The target is a LytTr DNA-binding domain protein from Acetatifactor.

Target sequence: MKITLQKVDGEEEEVIIRYREMTWEISDVVRLLSGGGRRLSGVKEDGEARYYFTPEEVYYFESVDGRIYAYLEKAVYRIRESLEDISEQYAELGIVRCSRTMAVNLYQVEWLKSQPGGRILASLRNGENIVISRRYAGELRRQLRRGGGV

Starting binder sequence: NEKKIEKIAEKFGEKMKEFTGGAIERKDIRRIRAAFLGRFSSPEKAEFFLENLSKKDFLKLYEKYKGSDNSAEALKFMRELVKIVKEKNKKQ

Here is the predicted structure of the unmutated complex.
């Protein structure tokens, strides 16, 4: 692997990865540069302080009365982003829409179980269960096959 | 301060068990505690809430909450519970 460094003056910094096939090593570098250093921020209901966290720390995002909440292990923060923004921006981190009001972090799922009506029951590592609606179950199954490699 | 609020949240969890005679499900404790942690950024306000929370007020609202199957209801439950405690203690 050839590494070339170029110092820039006043220009926006960039990383260019040229590859033939997506290897595990290249994928890990892409995750480090695009996802691993990313931060979300949110607030608590009684305060103005802004708390920073990573998308990887979130179990799920939920829309409640027009506001979006991120549910972490020991915190819940109200965020600025929409569920659409979250799912588009963090798809490569395994964050996907699972209903009209929710997006789940698939890397926080402990197990899945098929349910009547084409739904999916997901048990999260924090002990919560969520239901993936039929409308969203197809895309979720597709993403799991990609990660599972069958 | 986050560590102080986390400890107060643990006390709240124990108080919920006591209020319900142990009948509250573990999932409900977890959801309501998360809502508590999303409510308070001040240990003093969190402690005031806990010290002034009555069993009667808690159980009245909890009967409306229990059986719900989502975190949105836990957030609403905590909002209403805090409102009740503030209203009963309107002035210091």
């Amino acid at each position: 692997m050839k590494i070339t460094l170029q110092k820039v003056d006043g220009e926006e910094e960039e990383v260019i990865i040229r590859y033939r096939e997506m290897t595990w090593e290249i994928s890990d570098v892409v995750r480090l540069l695009s996802g691993g250093g990313r931060r979300l921020s949110g607030v608590k209901e009684d305060g103005e302080a802004r708390y920073y966290f990573t998308p990887e720390e979130v179990y799920y995002f939920e829309s409640v009365d027009g506001r979006i909440y991120a549910y972490l292990e020991k915190a819940v923060y109200r965020i600025r982003e929409s569920l659409e923004d979250i799912s588009e921006q963090y798809a490569e981190l395994g964050i996907v829409r699972c209903s009209r009001t929710m997006a789940v972090n698939l890397y926080q799922v402990e197990w899945l179980k098929s349910q009547p009506g084409g739904r999916i029951l997901a048990s999260l590592r924090n002990g919560e269960n969520i239901v993936i609606s039929r409308r969203y179950a197809g895309e979720l199954r597709r993403q799991l096959r990609r990660g599972g490699g069958v | 301060n986050e560590k102080k609020i986390e400890k107060i949240a643990e006390k709240f969890g124990e108080k919920m068990k006591e209020f319900t005679g142990g009948a509250i499900e573990r999932k409900d404790i977890r959801r309501i505690r998360a809502a508590f942690l999303g409510r308070f950024s001040s240990p003093e306000k969190a402690e005031f809430f806990l010290e002034n929370l009555s069993k009667k007020d808690f159980l009245k609202l909890y009967e409306k909450y229990k059986g719900s199957d989502n975190s949105a209801e836990a957030l609403k439950f905590m909002r209403e519970l805090v409102k009740i405690v503030k209203e009963k203690n309107k002035k210091q």

None of these binders has been made or assayed, so every structure and binding effect is a prediction.

## Step 1: Position 27

What does K27Q, in the binder's second helix, do? It is expected to help. With Lys27, the model cannot place the binder reliably; with Gln27, the side chain lies at the fringe of the target's Gly127, Glu128 and Asn129. Such light contact does little to explain the gain. This design becomes the baseline.

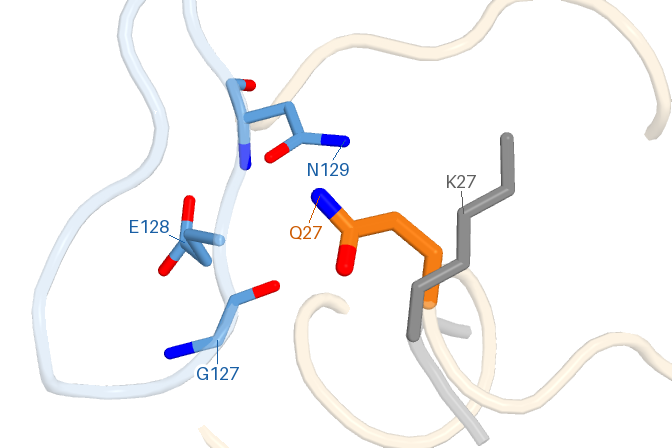
K27Q beside target Gly127, Glu128 and Asn129, with the old side chain gray, the new one orange and target residues blue. The close-ups each come from a single predicted structure, whose polar contacts are dashed; the text counts only contacts that most of the models share.

## Step 2: Position 34

How does A34Y fare in the same helix? Predicted binding is improved, and the substitution stays. Ala34 only grazes the target's Val76, whereas Tyr34 rests against Tyr71, Leu72, Val76 and Glu128 and hydrogen-bonds to Asn126 and the Leu72 backbone. A ring with a polar tip seems to suit this mixed surface. Binder Arg31 also gains a salt bridge to target Glu128, though binder Ala72 loses its backbone hydrogen bond to Glu62.

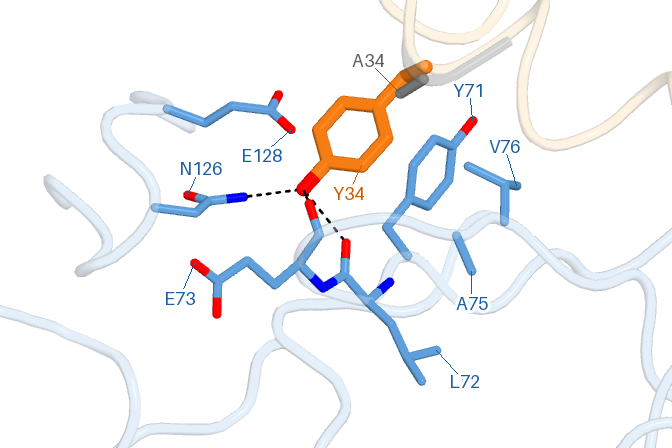
A34Y among target Tyr71, Leu72, Val76, Asn126 and Glu128.

## Step 3: Positions 38, 39 and 71

What happens with G38T, R39Y and S71W together? The variant ranks far worse and is discarded. In the baseline, binder Gly38 and Arg39 pair backbone to backbone with target Glu45 and Asp46, and Ser71 hydrogen-bonds to target Glu62. The variant has no dependable binding position. Added bulk may disrupt these close contacts, but no single substitution can be blamed.

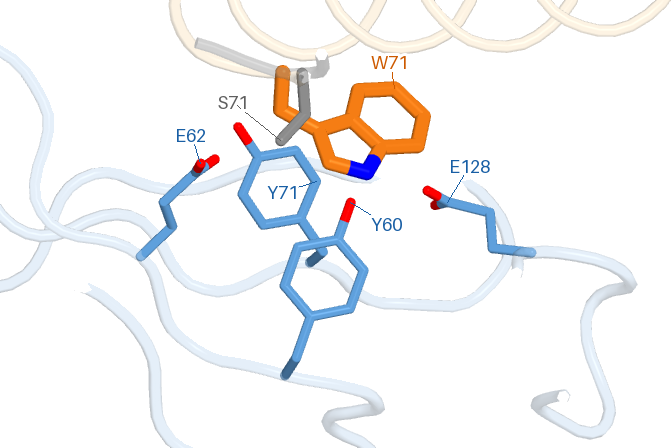
S71W near target Tyr60, Glu62, Tyr71 and Glu128, with the variant laid onto the earlier design's pose.

## Step 4: Positions 2 and 38

What about E2Q, in the first helix, with G38A? The pair is predicted to be advantageous and is kept. Binder Glu2 forms a salt bridge with target Lys44 and a hydrogen bond with Tyr51; Gln2 instead hydrogen-bonds to Lys44 and the Lys74 backbone. Binder Ala38 retains the backbone bond to Glu45 and sets its methyl against Val76. Either could offset the packing lost at binder positions 34, 71 and 72.

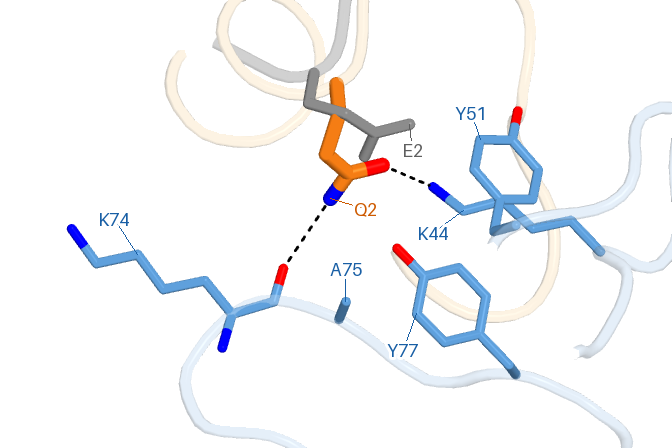
E2Q near target Lys44, Tyr51 and Lys74.

## Step 5: Positions 39, 70 and 71

How does R39I combine with the loop substitutions N70T and S71P? The set is expected to hurt, so the baseline stands. Binder Ile39 keeps the backbone bond to target Asp46 but lacks arginine's salt bridge to Glu45. Thr70 just reaches target Glu62, and Pro71 trades serine's hydrogen bond to Glu62 for packing against Tyr60, Glu62, Tyr71 and Met102. Binder Arg79 also gains bonds to Asp65 and Tyr69. These mixed changes leave the decline unexplained.

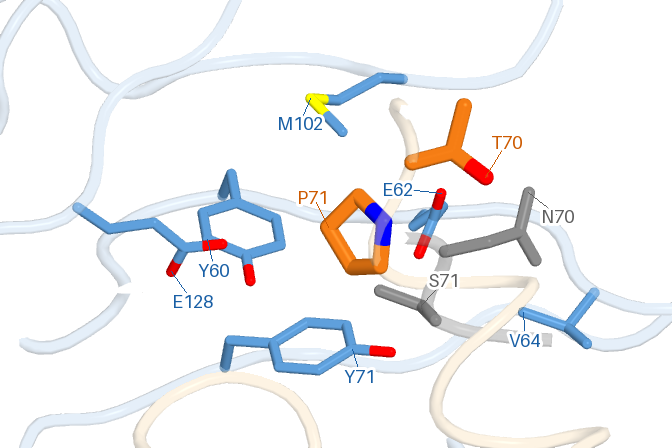
S71P and N70T near target Tyr60, Glu62, Tyr71 and Met102.

## Step 6: Positions 70 to 72

And N70T and S71P with A72G? This version ranks better and becomes the baseline. Binder Pro71 again nestles against target Tyr60, Glu62 and Tyr71. Where Ala72 only brushes target Val64, Gly72 makes a backbone hydrogen bond to Glu62, perhaps because losing the methyl allows a closer approach. Binder Lys76 gains a salt bridge to Asp65, and Arg31 a hydrogen bond to the Asn129 backbone. Since this set also differs from step 5 at position 39, glycine cannot take sole credit.

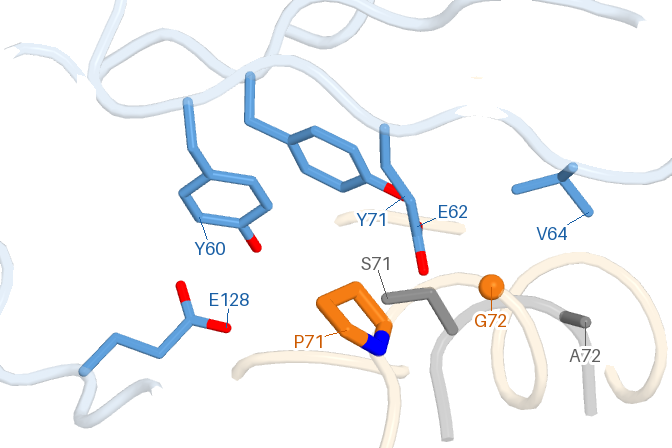
S71P and A72G near target Tyr60, Glu62, Val64 and Tyr71.

## Step 7: Position 39

What does R39I do alone? Predicted binding is essentially unchanged, and Arg39 remains. Isoleucine gives up packing and a salt bridge with target Glu45 while preserving the backbone bond to Asp46. The main chain therefore appears to matter more here than the charge.

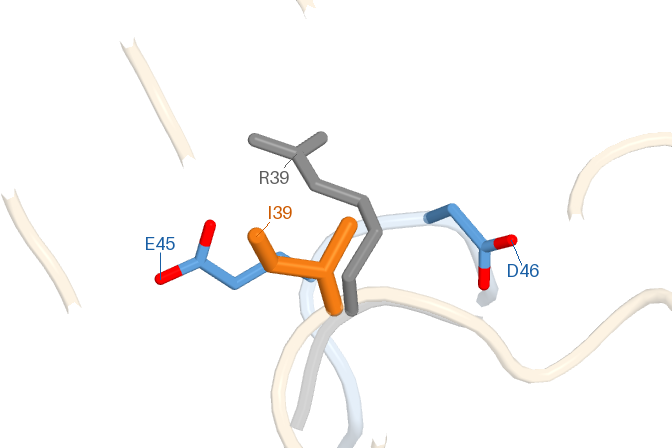
R39I beside target Glu45 and Asp46.

## Step 8: Positions 3, 45 and 86

What follows from K3E, K45R and K86R? They are predicted to be tolerated, with no clear gain, and are not adopted. Binder positions 3 and 86 have no lasting target contact before or after. In the third helix, Arg45 turns lysine's glancing contact with target Asp46 into a hydrogen bond to its backbone, without lifting the set.

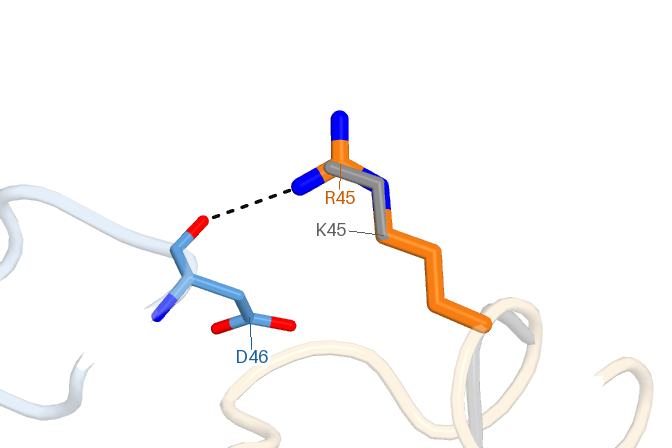
K45R beside target Asp46.

## Step 9: Positions 72 and 79

How do G72S and R79K, in the fifth helix, fare? By the model, this variant is much less likely to bind, and it is dropped. Binder Ser72 loses the backbone bond to target Glu62 and merely skims Val64 and Asp65. Lys79 keeps neither arginine's salt bridge to Glu45 nor its hydrogen bond to Tyr69. Binder positions 31, 39 and 71 lose contacts too. Serine's extra bulk or lysine's shorter reach could be responsible.

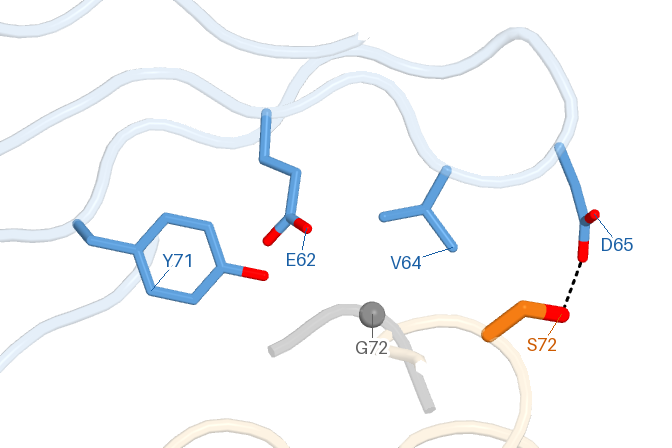
G72S near target Glu62, Val64, Asp65 and Tyr71.

## Step 10: Position 86

What is the effect of K86R by itself? It ranks about level with the baseline, which stays. Neither side chain engages the target steadily. Binder Arg39 loses its salt bridge to target Glu45, again suggesting that this bridge is dispensable.

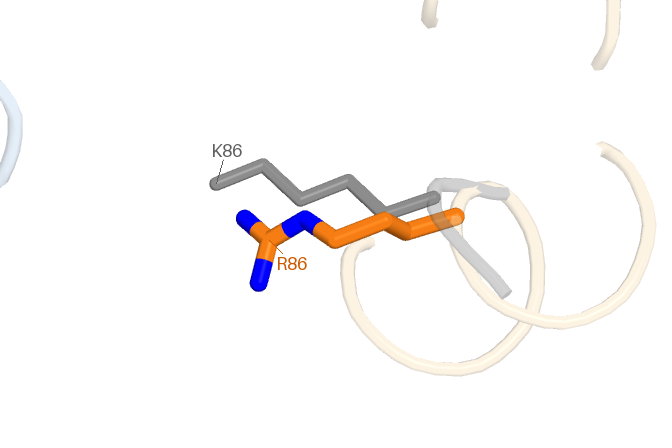
K86R, with no target residue close enough to be drawn.

## Step 11: Positions 13, 16, 39 and 45

What do G13T, M16L, R39I and K45R do together? Predicted binding is improved, and all four carry forward. As before, binder Ile39 sheds the Glu45 contacts, and both it and Arg45 hydrogen-bond to the target's Asp46 backbone. Neither substitution brought a gain in steps 7 and 8. Positions 13 and 16 make no steady target contact, so the first helix may be supporting the fold better, but the contacts do not settle the cause.

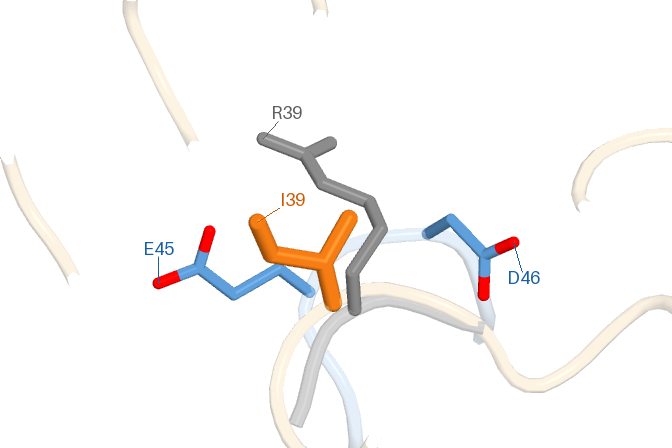
R39I next to target Glu45 and Asp46.

## Step 12: Positions 27, 38 and 71

What comes of Q27N, A38D and P71R? They are predicted to be severely damaging and are rejected. In the baseline, binder Gln27 bonds to the target's Asn129 backbone, Ala38 sits against Val76, and Pro71 lies against Tyr60 and Tyr71. The variant cannot be placed with confidence. Asparagine may be too short, aspartate unwelcome near Val76 and acidic Glu45, or arginine too large; their effects are not separated.

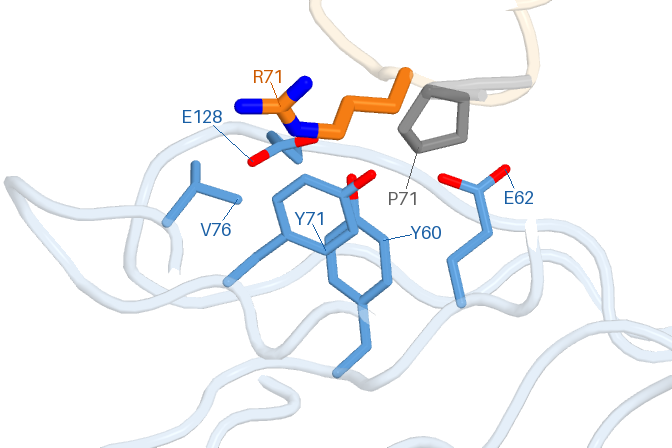
P71R near target Tyr60, Glu62, Tyr71 and Glu128.

## Step 13: Positions 31 and 40

What about R31P with F40H? Predicted binding is sharply reduced, so the baseline holds. Binder Pro31 loses arginine's packing and salt bridge with target Glu128 and its bond to the Asn129 backbone. Neighboring Gln27 and Arg30 lose contacts as well, consistent with proline distorting the helix. In the loop, His40 retains phenylalanine's backbone bond to target Lys44. Proline is the likelier cause, though it is not tried alone.

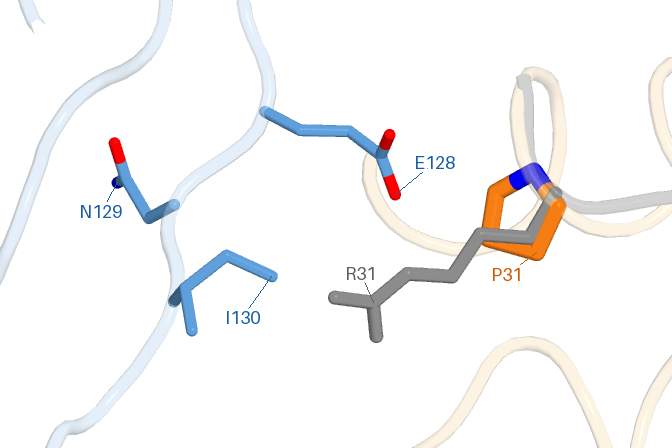
R31P near target Glu128, Asn129 and Ile130.

## Step 14: Positions 6, 35 and 73

How do E6V, A35G and E73G turn out? By the model, this design is more likely to bind, and it becomes the baseline. Binder Val6 leans against target Lys74 as glutamate does, while positions 35 and 73 remain without steady contact. Binder Leu37 gains packing against target Ala75. Removing two negative charges may suit a site rich in acidic residues, but the contacts explain little.

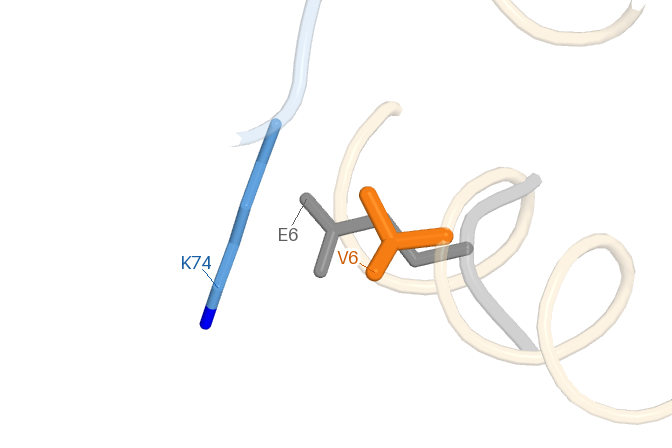
E6V beside target Lys74.

## Step 15: Positions 40 and 75

What happens with F40K and L75F? The pair is expected to hurt badly and is set aside. Binder Lys40 keeps the backbone bond to target Lys44. Leu75 fits against target Val64 and Tyr69, whereas Phe75 leaves Val64 and meets Glu45 and Tyr69. The ring may fit poorly, or replacing Phe40, as in step 13, may disturb the binder's own packing.

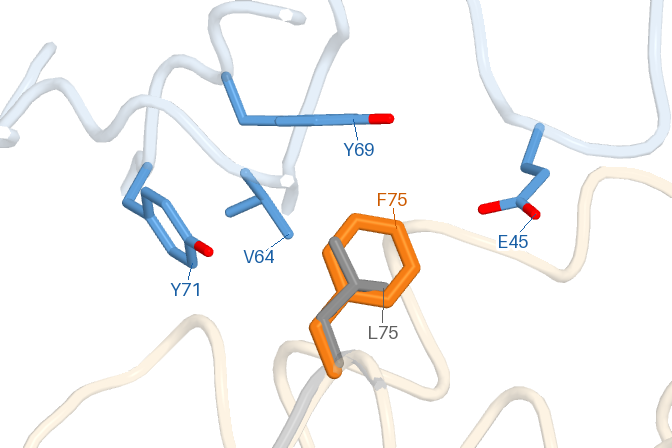
L75F near target Glu45, Val64, Tyr69 and Tyr71.

## Step 16: Positions 34 and 71

What do Y34F and P71W do? The variant ranks far worse and is not kept. Binder Phe34 still meets target Tyr71 and Val76 but, lacking the hydroxyl, loses the bonds to Asn126 and the Leu72 backbone. Trp71 retains proline's contacts with Tyr60 and Glu62 but swaps Tyr71 for Glu128, while binder Arg31 loses its salt bridge to Glu128. Lost hydrogen bonds and crowding could both contribute.

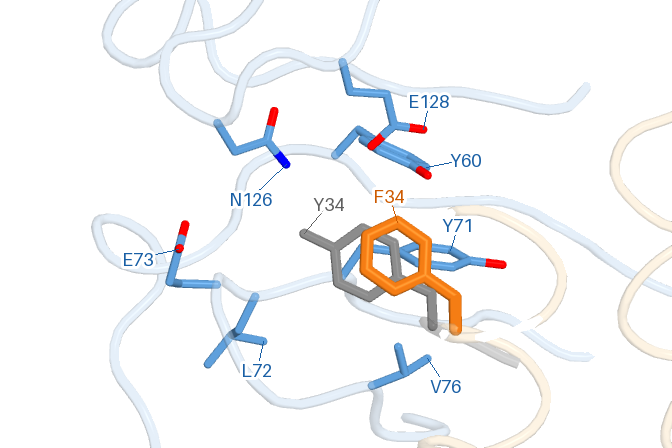
Y34F near target Tyr71, Leu72, Val76 and Asn126.

## What the target wants

The best design comes from step 14. It ranks far better than the start and has a confidently predicted interface.

Final binder sequence: NQKKIVKIAEKFTEKLKEFTGGAIERQDIRRIRYGFLAIFSSPERAEFFLENLSKKDFLKLYEKYKGSDTPGGALKFMRELVKIVKEKNKKQ

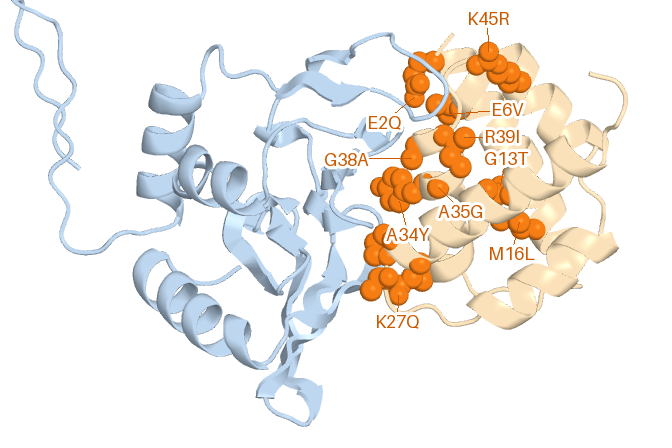
The final complex, with the target pale blue, the binder pale orange and side chains that differ from the start as orange spheres.

In the binder's second helix, the predictions favor Gln27 and Tyr34, the two gains traced to single substitutions. Tyr34 combines packing against target Tyr71 and Val76 with hydrogen bonding. Arg30 and Arg31 join Gln27 in holding the target's Asn126 to Asn129 stretch. Small Ala38 fits against Val76, and binder positions 38 to 40 use their backbones to grip target Lys44 to Asp46, with either arginine or isoleucine tolerated at 39. Binder Gln2, Val6 and Leu37 cover target Lys74.

Around the fifth helix, the favored arrangement is compact Pro71 against the target's tyrosines, Gly72 bonding to Glu62, Leu75 against Val64 and Tyr69, and positive Lys76 and Arg79 facing Asp65, with Arg79 also reaching Glu45 and Tyr69.

The predictions argue against proline at binder position 31, bulky residues at 71, larger residues at 38, 72 or 75, and replacing Tyr34, Phe40 or Arg79. These cautions come from combined substitutions, so each is an inference.